# Mutations at the interface of a minibinder and an integron gene cassette protein

The starting design was a helical minibinder of 78 residues that lay across the β-strands of its target, an integron gene cassette protein from Pseudomonadota. All structures and binding effects described here were computed, and none of the binders was made or assayed.

Target sequence (possibly one domain of the protein): MANMQAKVELVTRIRNVLREGGLVEMVVWRLPQPVPPSPHAFKYRLAYVVDGERVVGFDNERGKGDHKHVGALECPYQFVDVDRLIDDFQIEVETWNNAH

Starting binder sequence: MTTYEKLDILGDKMEEEFIKTYGEERLEDYLMPYAKFRTAANRSERIEAYNELSKLFKNNKEILKELKEIYEAFMKAN

Co-folded model of the target and the binder:
Amino acid sequence: MANMQAKVELVTRIRNVLREGGLVEMVVWRLPQPVPPSPHAFKYRLAYVVDGERVVGFDNERGKGDHKHVGALECPYQFVDVDRLIDDFQIEVETWNNAH
Amino acid sequence: MTTYEKLDILGDKMEEEFIKTYGEERLEDYLMPYAKFRTAANRSERIEAYNELSKLFKNNKEILKELKEIYEAFMKAN
Repeated sequence: MANMQAKVELVTRIRNVLREGGLVEMVVWRLPQPVPPSPHAFKYRLAYVVDGERVVGFDNERGKGDHKHVGALECPYQFVDVDRLIDDFQIEVETWNNAH
Repeated sequence: MTTYEKLDILGDKMEEEFIKTYGEERLEDYLMPYAKFRTAANRSERIEAYNELSKLFKNNKEILKELKEIYEAFMKAN
């Protein structure tokens, strides 16, 4: 349920180009209403791309709810809050980098 | 300069132009397609994002030309 004072708020915005073929982008918005089917009001897209291939992704767009992508694997993600989202994303990025 | 570096530079231009034209309160309408374009998971997603961005900037020929060049570079990769 929207109210007259509610508006979309940019919570997180990071756009980095790493030295060796990697790039990170994080965008998180707070919305006045939940993003169905997610039970919370944050809309986000966090991505790590290496050599033109997205290797880690966290998003809740397109009606699928909170999901993460690690390589070709897509699975549900349990959203807690924005700080945890960012930490979880960074852990997956570090895990990828340590394995590759 | 890599394609991603060129895109980041163009992104600053697009964002400035978008805010000038539509206002900062609508910024989500630009930032989400831009992020999708920059970090597309596959060819289909990049095509979708390219079309969304092109529509937003349909009246800016310079931006459209630069965006198309970057798009074509991505589509020729591999």

Helix 2 of the binder supplied most of the interface, running from target Trp29 at one end to target Arg45, Ala47 and Val49 at the other. On either side, helix 1 formed salt bridges with target Arg13 and Arg15, and helix 3 with target Arg45 and Arg62. Each variant was made from, and compared with, the best design so far, termed the parent sequence.

## 1. Lys36Arg

Binder Lys36, in helix 2, rested against target Arg45, close to the like charge of target Arg62. Once Lys36Arg was introduced, the design became a tighter binder in the prediction, and the mutation was carried forward.

Arg36 kept both neighbours and added a salt bridge with target Glu61. Its longer reach and broad guanidinium group probably let it engage an acid that lysine had missed.

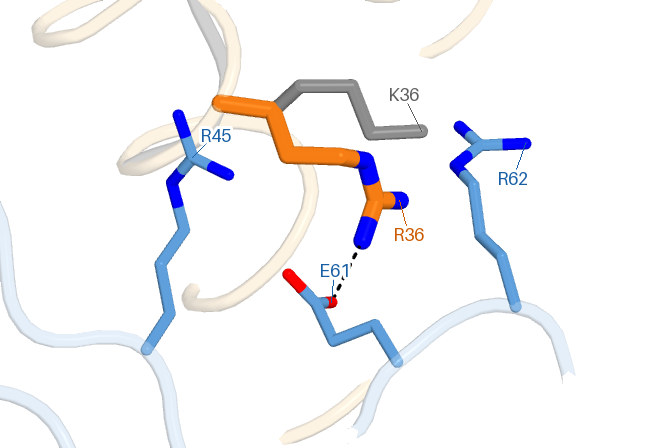
Lys36Arg is shown with the old side chain in gray, the new one in orange, and target Arg45, Glu61 and Arg62 in blue. These views use one predicted model apiece and draw its polar contacts as dashes; only those that persist from model to model count as bonds in the text.

## 2. Leu31Asp + Arg38Ala

In helix 2, binder Leu31 touched target Leu10, Arg13 and Trp29. Binder Arg38 paired with target Glu25, hydrogen-bonded to the Val24 backbone, and lay against Leu23 and the similarly charged Arg15. As a result of the two mutations, predicted affinity was gained, and this variant became the parent sequence.

Asp31 formed a salt bridge with target Arg13 and a hydrogen bond with Trp29, while Ala38 only grazed target Leu23 and Glu25. Binder Tyr4 gained contacts with target Gly21 and Val49, although binder Asp12 lost its bridge to Arg15. Both mutations made the binder less positive opposite the target's arginines, a plausible benefit, but their shares could not be separated.

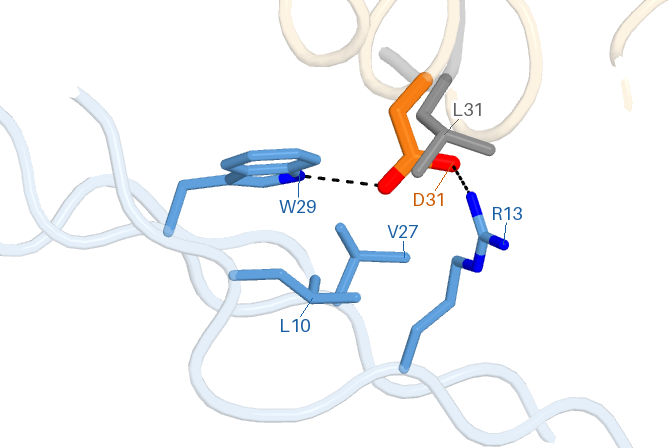
Leu31Asp is shown with target Leu10, Arg13, Val27 and Trp29.

## 3. Arg36Lys + Glu48Pro

Binder Arg36 formed a salt bridge with target Glu61, and binder Glu48, in helix 3, formed one with target Arg62. Arg36Lys + Glu48Pro was expected to weaken binding and was not kept.

Lys36 still touched target Arg45 and Glu61, but both bridges were gone, and Pro48 made no lasting contact. The result agreed with the preference for arginine in variant 1, though proline may also have disturbed helix 3.

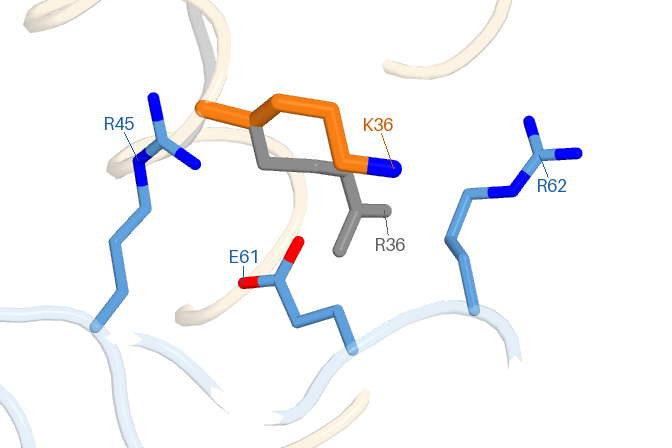
Arg36Lys is shown with target Arg45, Glu61 and Arg62.

## 4. Thr39Ser + Glu45Val

Binder Thr39, in helix 2, nestled among target Leu23, Glu25, Ala47 and Val49 and hydrogen-bonded to Arg45. Binder Glu45, in helix 3, paired with that same arginine. Modelled binding with Thr39Ser + Glu45Val worsened, so the parent sequence stood.

Ser39 hydrogen-bonded to target Glu25 and Arg45 but lost threonine's packing, and Val45 merely brushed target Arg62. The missing methyl group, the missing salt bridge or both could account for the decline.

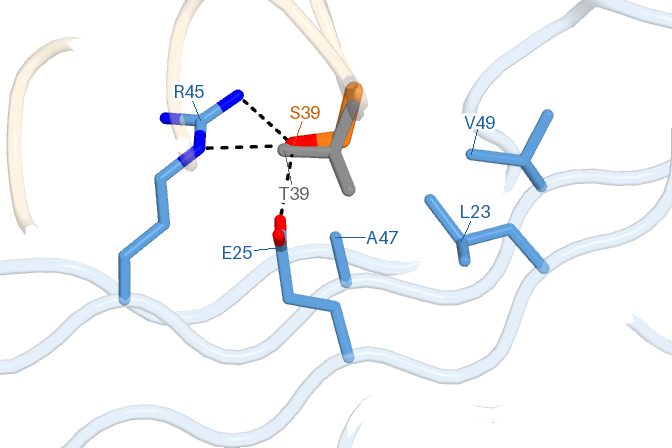
Thr39Ser is shown with target Leu23, Glu25, Arg45, Ala47 and Val49.

## 5. Tyr34Arg

Binder Tyr34, in helix 2, lay against target Arg15. With Tyr34Arg, affinity for the target was predicted to stay about where it was, and the mutation was not adopted.

Arg34 also lay against target Arg15. Guanidinium groups can stack despite their like charges, which may explain why arginine could stand in for the aromatic ring.

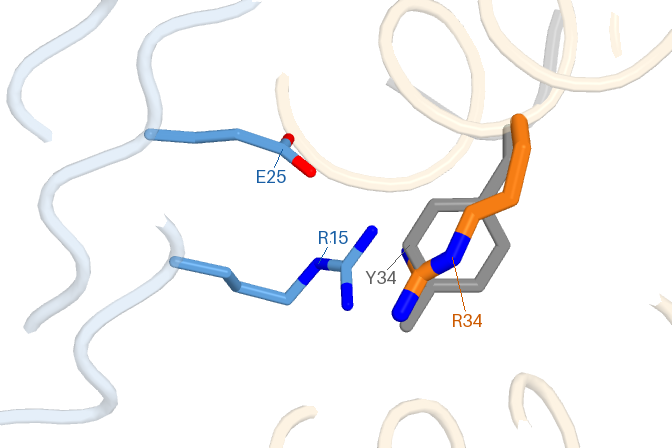
Tyr34Arg is shown with target Arg15 and Glu25.

## 6. Ala38Met + Thr39Tyr

Binder Ala38 made only glancing contact with target Leu23 and Glu25, whereas its neighbour Thr39 fitted against both, as well as Ala47 and Val49. The binder bearing Ala38Met + Thr39Tyr was predicted to stick far worse than the parent sequence and was discarded.

The variant could not be placed reliably on the target, so its contacts were unknown. Two bulky side chains may have left helix 2 too little room to settle onto the strands.

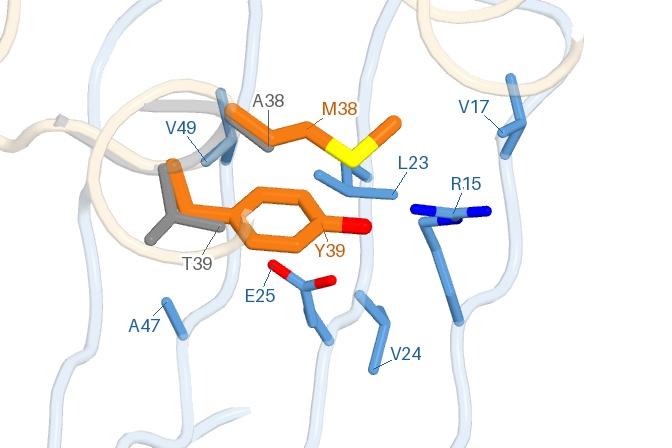
Ala38Met + Thr39Tyr is overlaid on the parent's pose, with target Arg15, Leu23, Glu25, Ala47 and Val49 among the residues drawn.

## 7. Asp8Leu + Ala41Tyr

Binder Asp8, in helix 1, paired with target Arg15 and touched Val17. Binder Ala41, in the loop after helix 2, skimmed target Arg45 and Arg54. Once both mutations were introduced, the design became a much weaker binder in the model and was set aside.

Leu8 lay against target Arg15 with no charge to offer, and Tyr41 leaned on target Arg54. The lost salt bridge was a likely cost, and the large ring in the loop may have added to it.

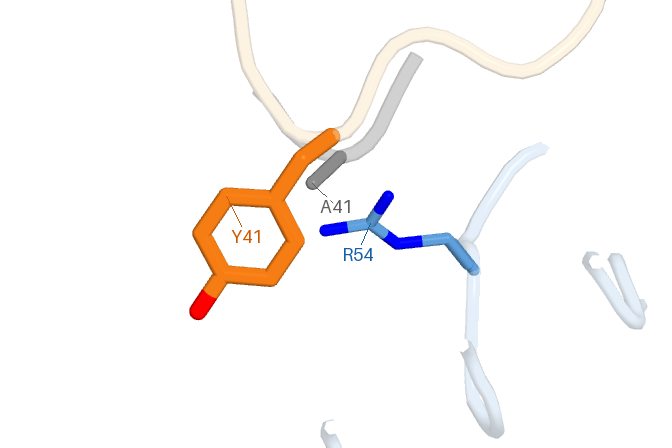
Ala41Tyr is shown with target Arg54.

## 8. Asn42Asp

Binder Asn42, in the same loop, had no persistent contact with the target. As a result of Asn42Asp, computed affinity was neither gained nor lost, and the parent sequence was retained.

Asp42 likewise found no partner. Extra negative charge apparently did little when it was not placed against one of the target's basic residues.

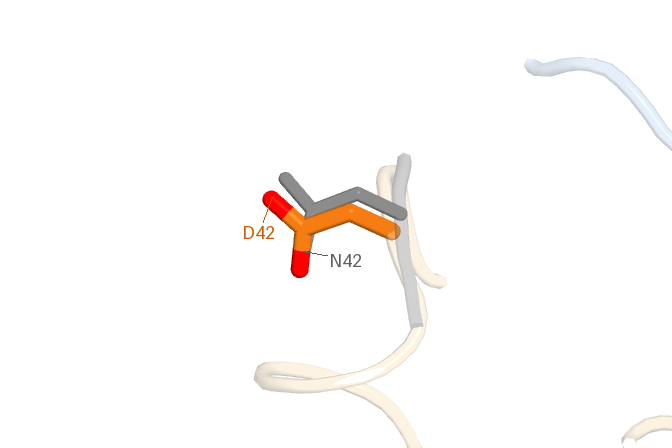
Asn42Asp is shown with no target residue near enough to be drawn.

## 9. Met32Ser + Arg36Glu

Binder Met32, in helix 2, packed against target Lys43, Tyr44 and Glu61, and binder Arg36 bridged to Glu61 one turn further along. Met32Ser + Arg36Glu was expected to weaken binding greatly and was dropped.

Ser32 hydrogen-bonded to target Lys43, and Glu36 formed a salt bridge with target Arg62. These new polar contacts seemingly could not replace methionine's packing and the pairing with target Glu61.

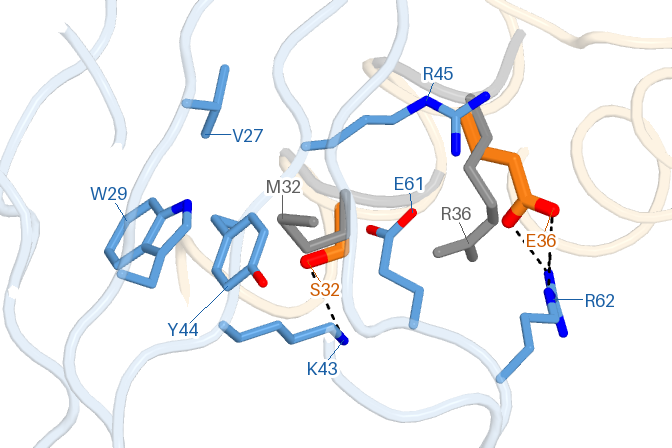
Met32Ser + Arg36Glu is shown with target Val27, Trp29, Lys43, Tyr44, Arg45, Glu61 and Arg62.

## 10. Asp8Tyr + Ala41Glu

This variant again replaced binder Asp8, the partner of target Arg15, and binder Ala41, at the edge of target Arg45 and Arg54. Predicted binding with Asp8Tyr + Ala41Glu worsened sharply, leaving the parent sequence in place.

Tyr8 covered target Arg15 and Val17, and Glu41 gained a salt bridge with target Arg54. As in variant 7, the acid at position 8 was removed while position 41 was enlarged, so either change could have been responsible.

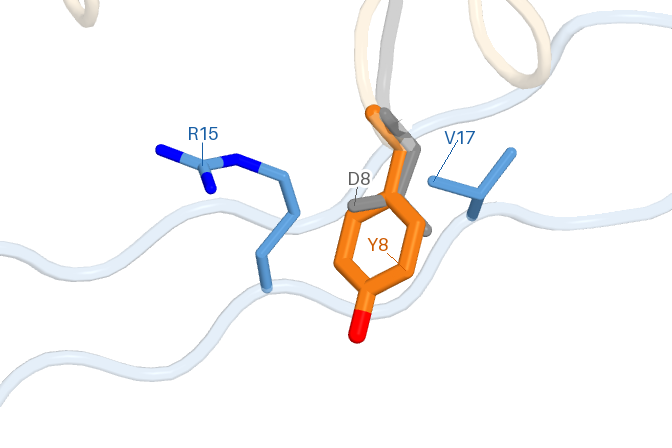
Asp8Tyr is shown with target Arg15 and Val17.

## 11. Ala35Gly + Ala38Thr

In helix 2, binder Ala35 lightly touched target Glu25, Val27 and Arg45, as binder Ala38 did target Leu23 and Glu25. With Ala35Gly + Ala38Thr, affinity was predicted to decrease, and neither mutation was kept.

The Gly35 backbone hydrogen-bonded to target Arg45, and Thr38 packed against target Leu23. These added contacts did not explain the decline. Glycine and β-branched threonine both favor helices less than alanine does, which may have mattered more.

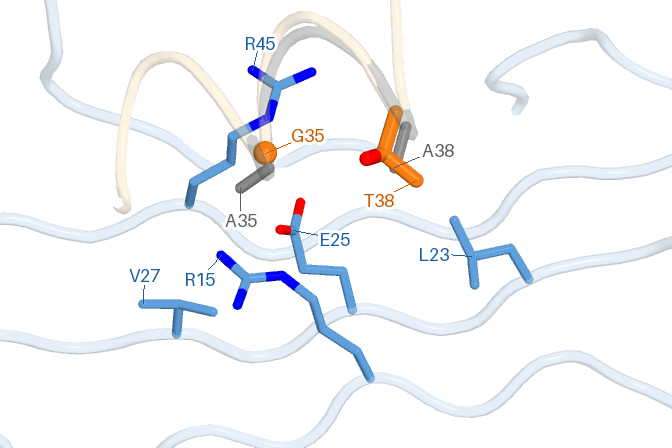
Ala35Gly + Ala38Thr is shown with target Arg15, Leu23, Glu25, Val27 and Arg45.

## 12. Ala35Arg + Ala38Val

The same two binder alanines, both just within reach of target Glu25, were replaced with larger residues. In the model, the binder bearing Ala35Arg + Ala38Val held the target far less well than the parent sequence, and it was rejected.

Arg35 formed a salt bridge with target Glu25 but came close to Arg13 and Arg15, while Val38 also met Glu25. Binder Tyr4 lost contact with target Gly21 and Val49. Repulsion and crowding probably outweighed the new bridge.

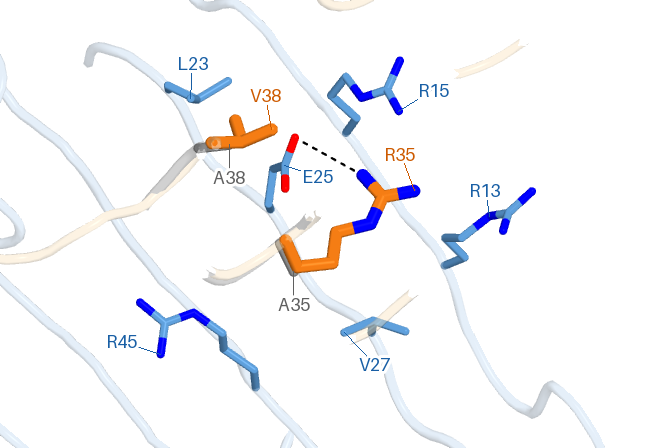
Ala35Arg + Ala38Val is shown with target Arg13, Arg15, Leu23, Glu25, Val27 and Arg45.

## 13. Lys76Ala

Binder Lys76, in helix 4, did not engage the target consistently. Lys76Ala was expected to leave binding as it was and was not carried forward.

Ala76 made no stable contact either, as would suit a position outside the interface.

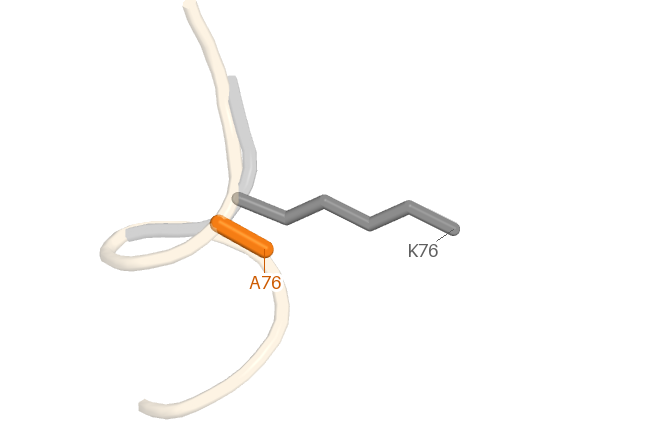
Lys76Ala is shown with no target residue within drawing distance.

## 14. Tyr34Arg + Ala41Gly

Binder Tyr34 rested on target Arg15, and binder Ala41 brushed target Arg45 and Arg54. Computed binding with Tyr34Arg + Ala41Gly improved, and the variant became the parent sequence.

Arg34 stayed against target Arg15 and this time also bridged to Glu25. Gly41 touched the target as lightly as alanine had, but binder Glu45 gained a bridge to target Arg54, and binder Tyr4 and Glu5 reached target Val17. Because Tyr34Arg alone had been neutral, the gain appeared to require Gly41, by itself or together with Arg34. A more flexible loop may have let the helices settle differently.

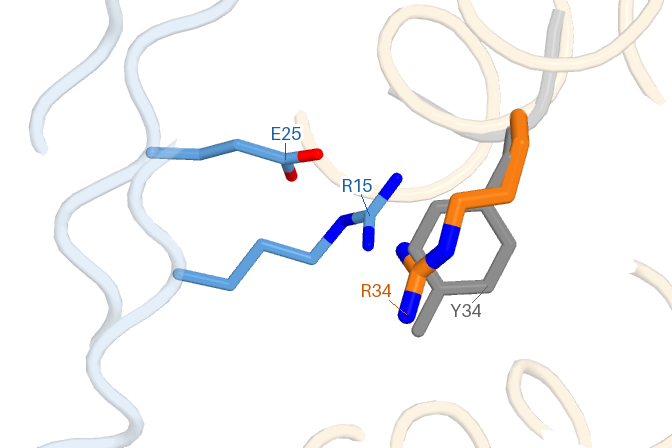
Tyr34Arg is shown beside target Arg15 and Glu25.

## 15. Arg34Gly + Glu45Asn

Binder Arg34 paired with target Glu25, and binder Glu45 with target Arg45 and Arg54. Once Arg34Gly + Glu45Asn was introduced, the design became a far weaker binder by prediction and was not retained.

Neither new residue kept a hold on the target. Binder Asp8 and Asp12 regained bridges to target Arg15, but these evidently did not make up for the ones removed. Glycine may also have loosened helix 2.

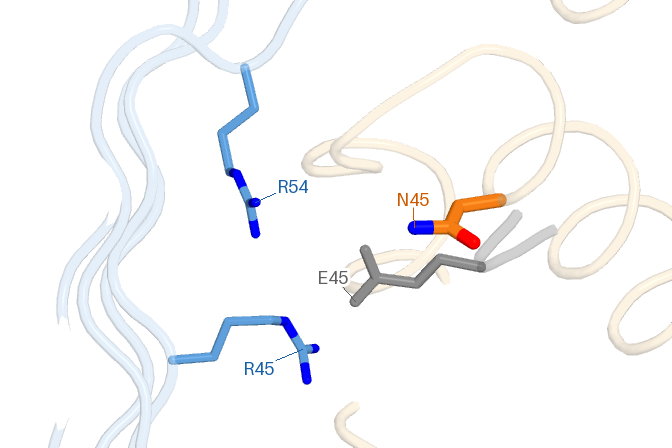
Glu45Asn is shown with target Arg45 and Arg54.

## 16. Asp31Leu + Arg36Lys

Binder Asp31 by now bridged both target Arg13 and Arg15 and hydrogen-bonded to Trp29, while binder Arg36 paired with target Glu61. As a result of restoring the starting residues at both positions, much predicted affinity was lost, and the parent sequence stood.

Leu31 still touched target Arg13 and Trp29 but made none of the polar bonds, and Lys36 did not reach Glu61. The loss supported the inference that these charge pairs contributed to the gains in variants 1 and 2.

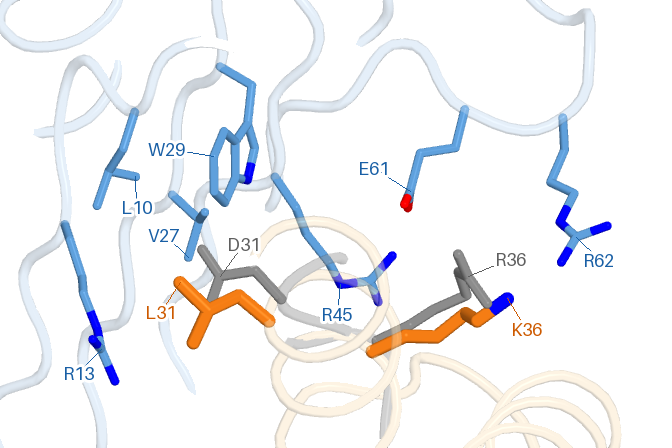
Asp31Leu + Arg36Lys is shown with target Leu10, Arg13, Val27, Trp29, Arg45, Glu61 and Arg62.

## 17. Arg34Leu + Arg36Thr

Binder Arg34 and Arg36 tied helix 2 to target Glu25 and Glu61, respectively. With Arg34Leu + Arg36Thr, affinity was predicted to fall, and the variant was not adopted.

Leu34 kept contact with target Arg15 and Thr36 with target Arg45, but both salt bridges vanished, as did the one between binder Asp31 and target Arg15. Packing alone seemed an incomplete substitute for these charge pairs.

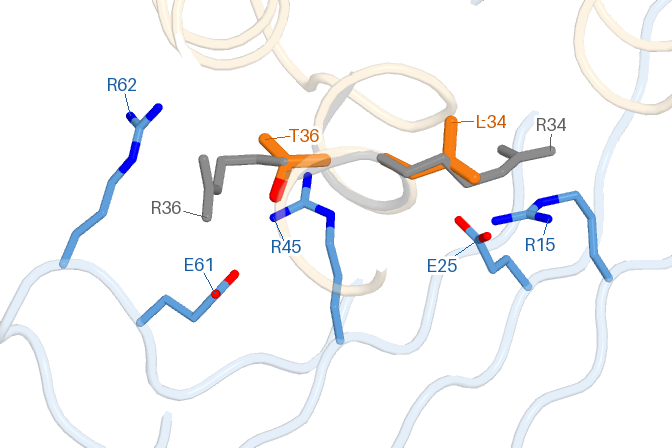
Arg34Leu + Arg36Thr is shown with target Arg15, Glu25, Arg45, Glu61 and Arg62.

## The final design

The best design was variant 14, which carried Leu31Asp + Tyr34Arg + Lys36Arg + Arg38Ala + Ala41Gly. It was predicted to bind far better than the starting design, and its interface was modelled with confidence.

Final binder sequence: MTTYEKLDILGDKMEEEFIKTYGEERLEDYDMPRARFATAGNRSERIEAYNELSKLFKNNKEILKELKEIYEAFMKAN

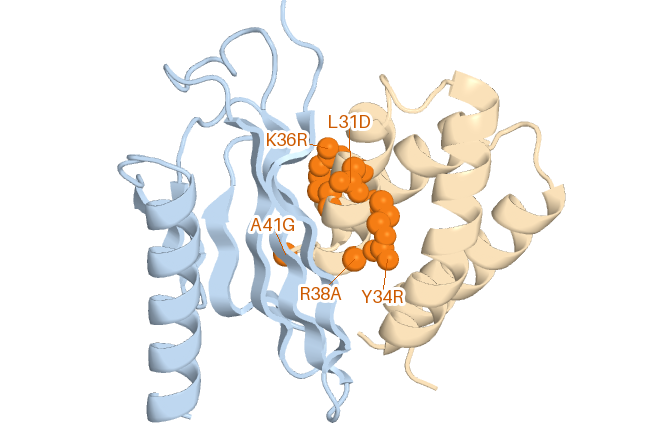
The final complex is shown with the target in pale blue, the binder in pale orange, and the side chains that differ from the start as orange spheres.

## What this target wants from a binder

The predictions favored a helix lying close against the target's strands, with each charge placed opposite a specific partner. On binder helix 2, this meant aspartate at position 31 for target Arg13, Arg15 and Trp29, arginine at 36 for target Glu61, and arginine at 34 for target Glu25, the last accompanied by glycine at 41. Of these, only Arg36 was shown to help as a single mutation. Binder glutamates 15, 28, 45 and 48 paired with the surrounding basic residues, while binder Tyr4, Leu27, Met32 and Thr39 supplied packing, with Thr39 also hydrogen-bonding to target Arg45.

The predictions also favored small residues where the binder approached closely, namely alanine at 35 and 38 and glycine at 41. They disfavored variants that added bulk at these positions or at 39, trimmed Met32 or Thr39 to serine, removed paired charges, or put glycine or proline into an interface helix, although each such change came with a second mutation. A new salt bridge did not rescue variants that gave up existing contacts, and changing a charge outside the interface made no evident difference.